The starting design is a nanobody (VHH) modelled against a HicB family antitoxin, where it lies across a set of strands and a neighbouring helix rich in glutamate. All structures and binding effects here are computed, and none has been measured.

Target: MIKSTNIMIISGHPASVVYESEIKAFRGQFLDVNGYCDFVADSIDGLQKEGAISLTEFIETCVEEGISPFKEEDKLKAFTLRYPAWLEARLNATVAAHAISKNQFIVQLLERELVTR

Starting nanobody: QLQLVESGGGLVQAGGSLRLSCTASGFAFAMGWFRQGPGKEREFVASIRRFDGSTYYADSVKGRFTISRDNAKNTLYLQMNSLKSEDTAVYYCAAARRGFTFNLSKEKRYKYWGKGTRVTVSS

Predicted structure:
């Protein structure tokens, strides 16, 4: 299945964009903020402008409140991965050959599959 | 350019109920109610975010007041129950063009204001 995700970079930060039929306009949401930082426009140029204004105001508010505006880039998620036993030897050999951890290898695979597709 | 028109104010006995309405002429990321009692500064009452419907209440009204919104009608409501004399105030509808959840209790986040509707709670 092909999925299309509409991401814009505004002032160096990624924002998702969706069409909101109730308002007949596009809503943008910054993805890397602590809280909500939304904007609305009906054009690409408008989204860039409104997004930049919204982000600036959000940052100023965070400074006033003593809050870090952006999520930490190195904040990690975790889950338990269970895999067939026959993969263990091959996984160990692969990560040893590349001098990386199992975790690093699996993250690299995820990035390759999720970012380039 | 965003116009806000409040209605529903009036005189009510303590313990009674009243429902305020505010019709907006356009889109807002968040809307809220503020009030100003006699000789007091304007204070936050309640707010609601457009897209996720999250609500926030001042402690003094929590459990007694309910904020809600009808997106199709662009109308904000404040259901006020168990009214007390200290709830006597002019109630203002306010709207924000930017949705910052953690600061929706601050007046400076709201660029558009109605003229207010008076609520008087008699004993």
């Amino acid at each position: 299945m092909i999925k299309s995700t509409n991401i814009m970079i505004i002032s160096g930060h990624p924002a998702s964009v969706v069409y909101e039929s109730e308002i007949k306009a596009f809503r943008g949401q910054f993805l890397d903020v602590n809280g909500y930082c939304d904007f609305v426009a009906d054009s690409i140029d408008g989204l860039q402008k409104e997004g930049a204004i919204s982000l600036t105001e959000f940052i100023e508010t965070c400074v006033e409140e003593g809050i870090s505006p952006f999520k930490e880039e190195d904040k990690l998620k975790a889950f338990t991965l269970r895999y067939p036993a026959w993969l263990e030897a091959r996984l160990n050999a692969t990560v040893a050959a590349h001098a990386i951890s199992k975790n690093q290898f699996i993250v690299q695979l995820l990035e390759r599959e999720l970012v380039t597709r | 350019q965003l116009q806000l028109v409040e209605s529903g104010g009036g005189l009510v006995q303590a313990g009674g109920s009243l429902r305020l309405s505010c019709t907006a002429s356009g889109f807002a990321f968040a809307m809220g109610w503020f009030r100003q009692g006699p000789g007091k500064e304007r204070e936050f009452v309640a707010s609601i975010r457009r897209f996720d419907g999250s609500t926030y209440y001042a402690d003094s009204v929590k459990g007694r007041f309910t904020i809600s919104r009808d997106n199709a009608k662009n109308t904000l409501y404040l259901q006020m129950n168990s009214l007390k004399s200290e709830d006597t105030a002019v109630y203002y509808c306010a709207a924000a063009r930017r949705g910052f959840t953690f600061n929706l209790s601050k007046e400076k986040r709201y660029k558009y204001w109605g003229k207010g509707t008076r609520v008087t709670v008699s004993s």

Residues are numbered sequentially along each chain, not by an antibody scheme. On the strand side, the nanobody's F27, F29 and F51 rest on a target surface that includes I23, R27, F39 and V40, while its R49 pairs with target D38. Along the helix, its F100 and F102 lie against target F58, and its R98 and K108 form salt bridges with glutamates.

Each mutant is compared with the parent sequence, the best design up to that point. Edits are always to the nanobody.

## Mutant 1: F51D and F100T

Two aromatic rings are replaced at once: F51, which touches target E20 and R27, and F100, which touches target E57 and F58. The mutant is predicted to bind worse, and the parent sequence stays. No reliable pose emerges, so the new contacts are unknown. Small polar residues probably cannot replace the rings' packing, but neither edit can be blamed alone.

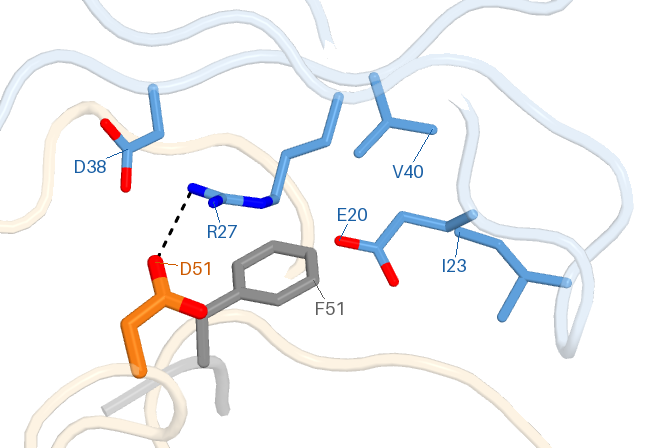
F51D near target E20 and R27, with the old side chain in gray, the new one in orange and target residues in blue. In every panel, a dashed line is a polar contact in that particular model; the text follows the consensus of the predictions, so the two can differ.

## Mutant 2: F51T and D52M

Threonine replaces the F51 ring beside target E20 and R27, and methionine replaces D52, which hydrogen-bonds to target Y36. This pair is predicted to bind more weakly and is dropped. Again the pose is too uncertain to read. The cost may come from losing the ring, the hydrogen bond or both.

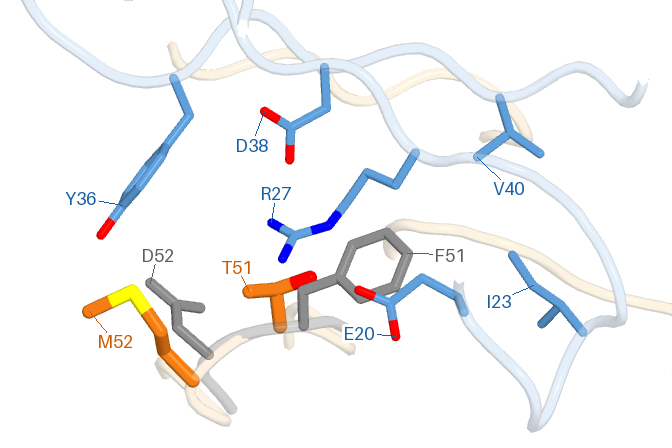
F51T and D52M laid onto the earlier pose, near target E20, R27 and Y36.

## Mutant 3: F102I

The nanobody's F102 spreads over target F58, T61, C62, E65 and I67. With isoleucine there, the design is predicted to bind better, and it becomes the parent sequence. I102 touches only F58, T61 and C62 of that patch, so the contacts alone do not explain the gain. A compact, branched hydrophobic side chain may simply fit more comfortably.

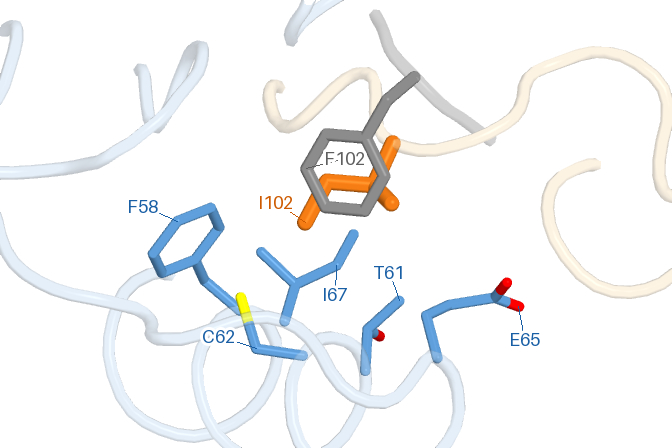
F102I near target F58, T61 and C62, with the old binder laid onto the new pose.

## Mutant 4: R50S

Serine replaces R50, which forms a salt bridge with E22 in a target loop. The result is predicted to bind worse, so the edit is set aside. S50 has no lasting contact with the target and is probably too short to reach E22. Elsewhere, the nanobody's F27 leaves target V40, while its R109 meets target T61.

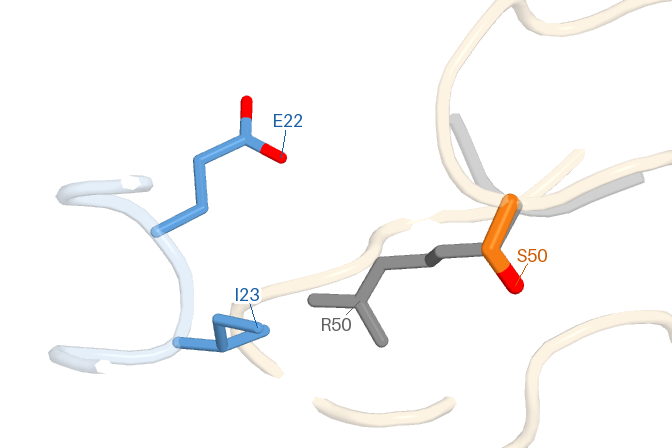
R50S beside target E22 and I23.

## Mutant 5: F27V

The ring of F27 spans two hydrophobic target residues, I23 and V40. Cut down to valine, it gives a mutant that is predicted to bind more weakly and is not kept. V27 touches I23 but appears too small to cover V40 as well. The nanobody's D52 also loses its hydrogen bond to target Y36.

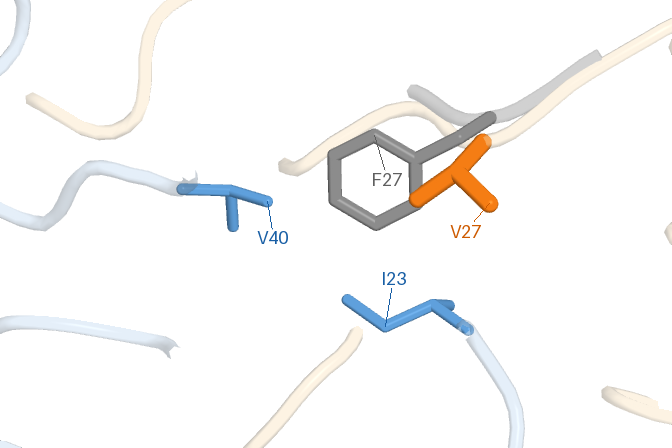
F27V with target I23 and V40.

## Mutant 6: R50Y and R97G

Two arginines change: R50, the salt-bridge partner of target E22, and R97, which has no persistent target contact. This mutant is predicted to bind more tightly, and both edits join F102I in the parent sequence. Y50 hydrogen-bonds to E22 and rests against target I23, while G97 makes no stable contact. Tyrosine plausibly suits a spot where an acidic and a hydrophobic residue sit together, though R97G could also contribute by altering its loop.

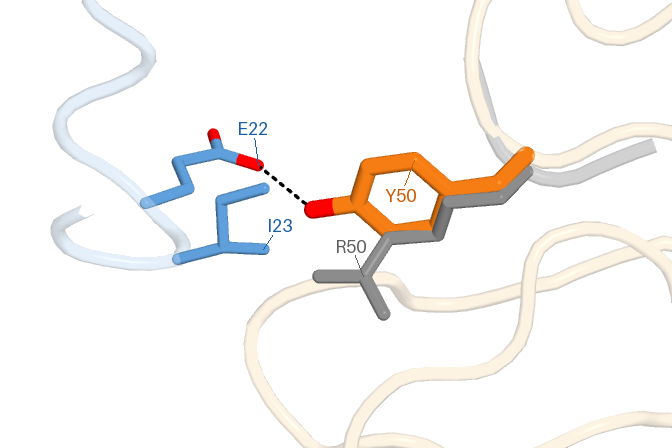
R50Y beside target E22 and I23.

## Mutant 7: F29L

Leucine takes the place of F29, which lies along target strand residues D38, F39 and V40. The mutant is predicted to bind far worse, and phenylalanine stays. L29 keeps F39 and V40 but misses D38. The nanobody also loses the hydrogen bond from Y50 to target E22 and the salt bridge from R98 to target E57, suggesting that the flat ring helps seat the wider interface.

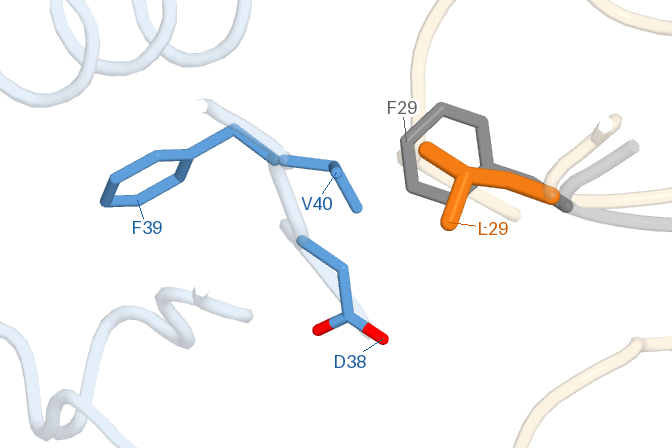
F29L against target D38, F39 and V40.

## Mutant 8: F51L

In the current parent sequence, F51 covers target E20, I23, R27 and V40. The leucine version is predicted to bind much more weakly and is discarded. L51 touches only target R27 and Q29, and the neighbouring Y50 comes away from target I23. Hydrophobicity alone seems insufficient here, probably because the site needs the breadth of a ring.

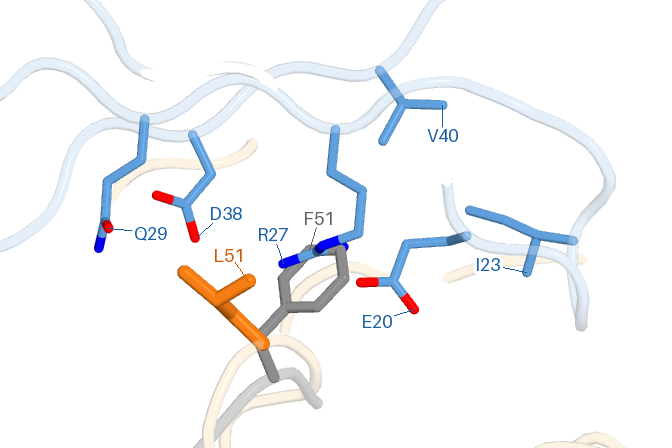
F51L among target E20, I23, R27, Q29 and V40.

## Mutant 9: R49Y

The nanobody's R49 leans on target Y36 and forms a salt bridge with target D38, but it also sits near the positive charge of target R27. With tyrosine, the design is predicted to bind far better, and R49Y enters the parent sequence.

Y49 retains the Y36 contact and hydrogen-bonds to D38. The nanobody also gains contacts from F51 to target D38, R98 to target S54 and T101 to target Y36. The likely lesson is that a salt bridge is worth trading when a neutral residue keeps the same partners and removes a repulsion.

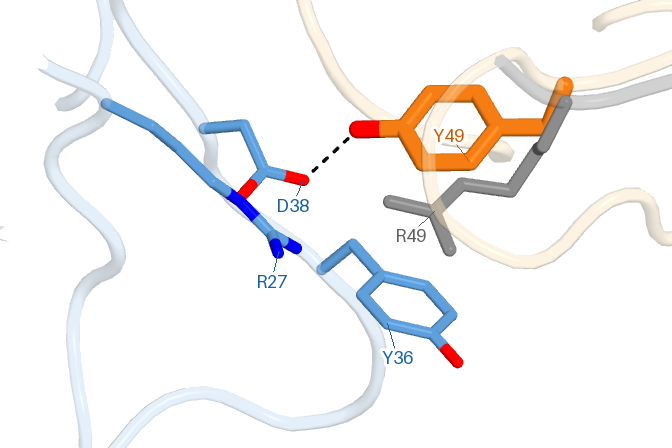
R49Y with target R27, Y36 and D38.

## Mutant 10: Y49V

Valine now replaces the tyrosine that engages target Y36 and D38. This mutant is predicted to bind far more weakly, so Y49 remains. V49 has no steady partner, and the nanobody's F51 loses touch with target D38. Being uncharged is apparently not enough: the side chain must also reach the target.

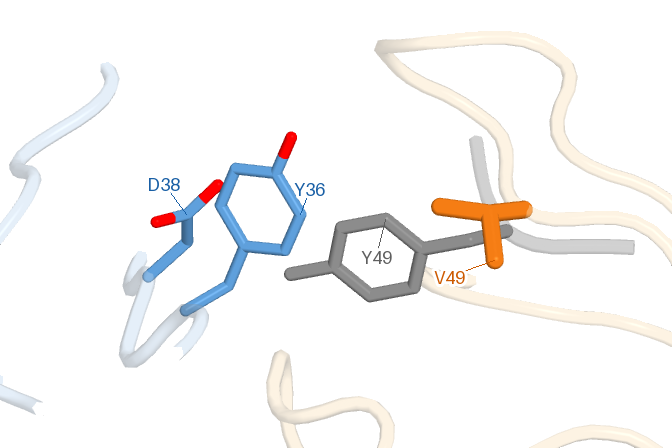
Y49V near target Y36 and D38.

## Mutant 11: Y49K and F100R

Positive charges replace Y49, which contacts target Y36 and D38, and F100, which lies on target E57, F58 and T61. Together they yield a design predicted to bind much worse, and neither is retained.

R100 forms a salt bridge with E57 and a hydrogen bond to T61. K49 keeps Y36 and bonds to the backbone of target T116, but gives up D38, and the surrounding contacts that arrived with R49Y disappear. Those losses may outweigh the new polar bonds, although the two edits cannot be separated.

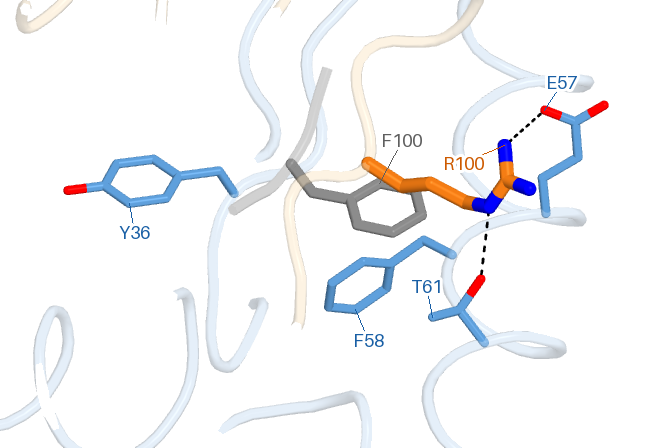
F100R near target E57, F58 and T61, with the old binder laid onto the new pose.

## Mutant 12: F29L

F29L returns, this time in a parent sequence carrying Y49, where F29 still lies along target D38, F39 and V40. Once more the mutant is predicted to bind far worse and is rejected. L29 again misses D38, and now the pose shifts. New backbone hydrogen bonds form with the target strand, but Y49 leaves target Y36 and Y50 loses its bond to target E22. A penalty in both backgrounds supports reading F29 as an anchor.

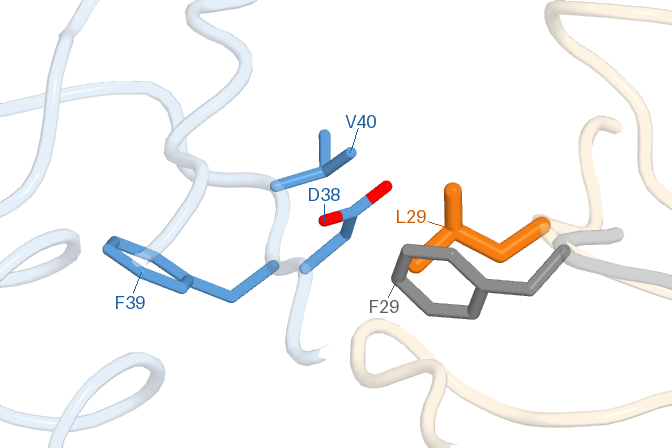
F29L beside target D38, F39 and V40.

## Mutant 13: G99H and N103Y

Larger side chains replace G99, whose backbone hydrogen-bonds to that of target D38, and N103, which touches and hydrogen-bonds to target E65. The mutant is predicted to bind much more weakly, leaving the parent sequence unchanged.

H99 bonds to target E50 and E57, and Y103 touches target T61, E65, I67 and R117. However, the pose moves, the backbone bond is gone, and the nanobody's D52 parts from target Y36. The added bulk of either residue may push the loop out of place.

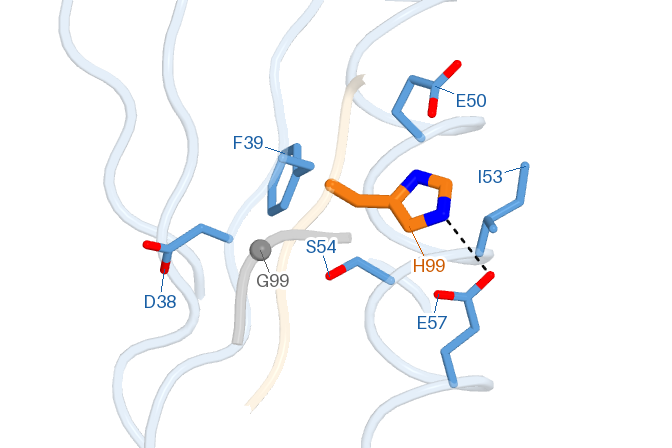
G99H among target D38, F39, E50, I53, S54 and E57.

## Mutant 14: F100Y

This edit adds a hydroxyl to the ring that rests on target E57, F58 and T61. The mutant is predicted to bind about as well as the parent sequence, which keeps F100. Y100 stays on F58 and T61 and hydrogen-bonds to the latter, but no longer touches E57. The gain and loss may roughly cancel.

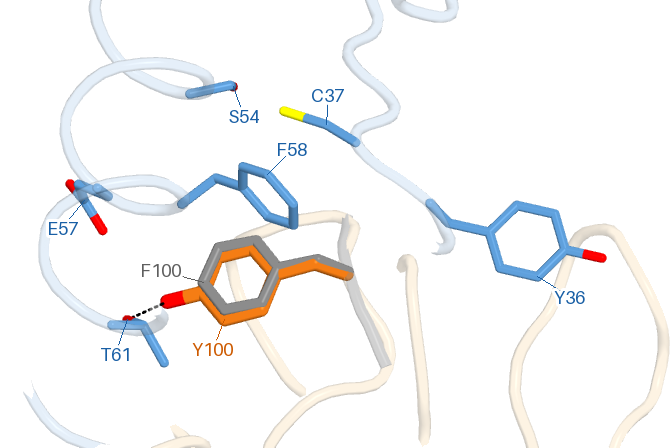
F100Y near target E57, F58 and T61.

## Mutant 15: F27I

Isoleucine replaces F27, which still bridges target I23 and V40. Predicted to bind far worse, this mutant is not carried forward. Like valine before it, I27 reaches only I23, and the nanobody's I102 also loses a contact it has by now with target I67. Both branched side chains seem to lack the ring's reach.

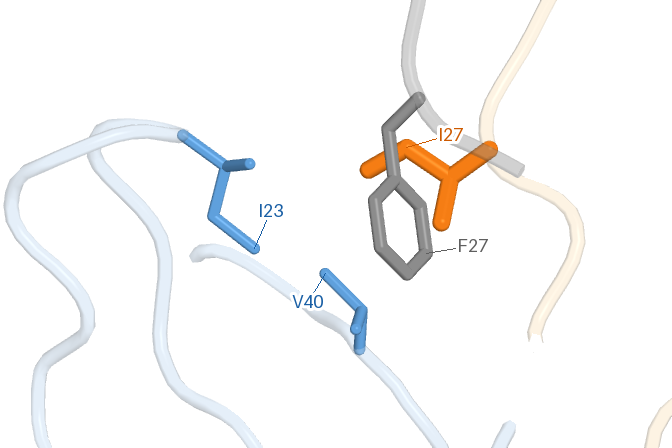
F27I with target I23 and V40.

## Mutant 16: Y50D

Aspartate replaces Y50, which hydrogen-bonds to target E22 and touches target I23. The design is predicted to bind more weakly, so tyrosine stays. D50 forms a salt bridge with target R27 instead of either contact. Like serine, it fails to engage E22, and its negative charge may also be unwelcome near that glutamate.

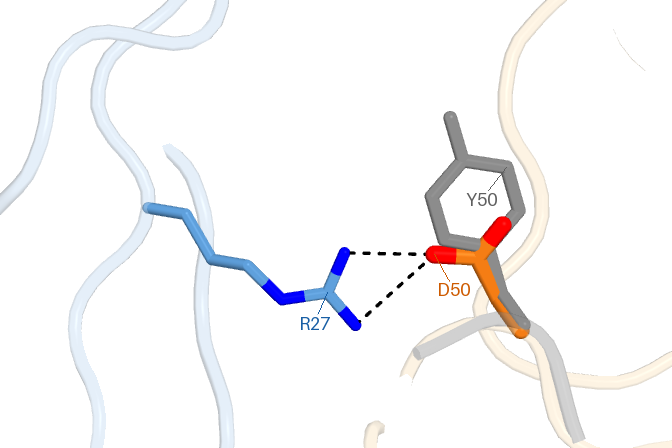
Y50D with target R27, the old binder laid onto the new pose.

## The resulting design

The best design overall is mutant 9, which carries R49Y, R50Y, R97G and F102I. It is predicted to bind far more tightly than the start, and its interface is modelled with confidence.

Final nanobody: QLQLVESGGGLVQAGGSLRLSCTASGFAFAMGWFRQGPGKEREFVASIYYFDGSTYYADSVKGRFTISRDNAKNTLYLQMNSLKSEDTAVYYCAAAGRGFTINLSKEKRYKYWGKGTRVTVSS

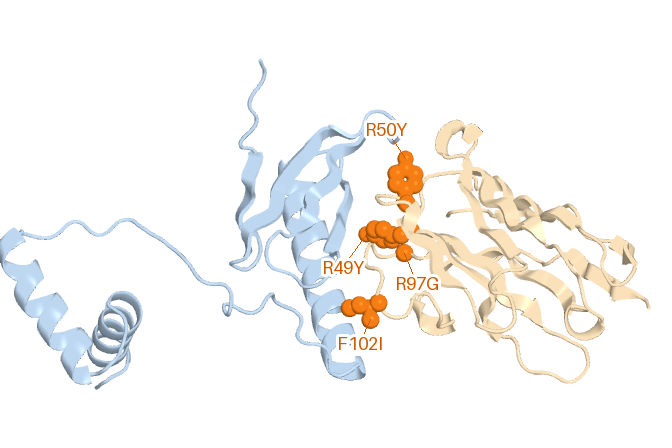
The whole final complex, with the target in pale blue, the binder in pale orange and side chains that differ from the start as orange spheres.

On the target's strands and adjoining loops, the predictions favor broad aromatic side chains. That means phenylalanine at nanobody positions 27, 29 and 51, and tyrosine at 49 and 50, where a ring can pack while its hydroxyl reaches target D38 or E22. Against the helix, they favor phenylalanine or tyrosine at 100 and isoleucine over phenylalanine at 102. The best model also keeps the nanobody's G99 against the target backbone and its R98 and K108 paired with glutamates, though none of these is tested alone.

The predictions argue against shrinking the aromatic anchors, placing positive charge at 49 near target R27, shortening the side chain at 50, or enlarging 99 and 103 together. On this target, a new salt bridge or hydrogen bond is not expected to make up for lost aromatic packing.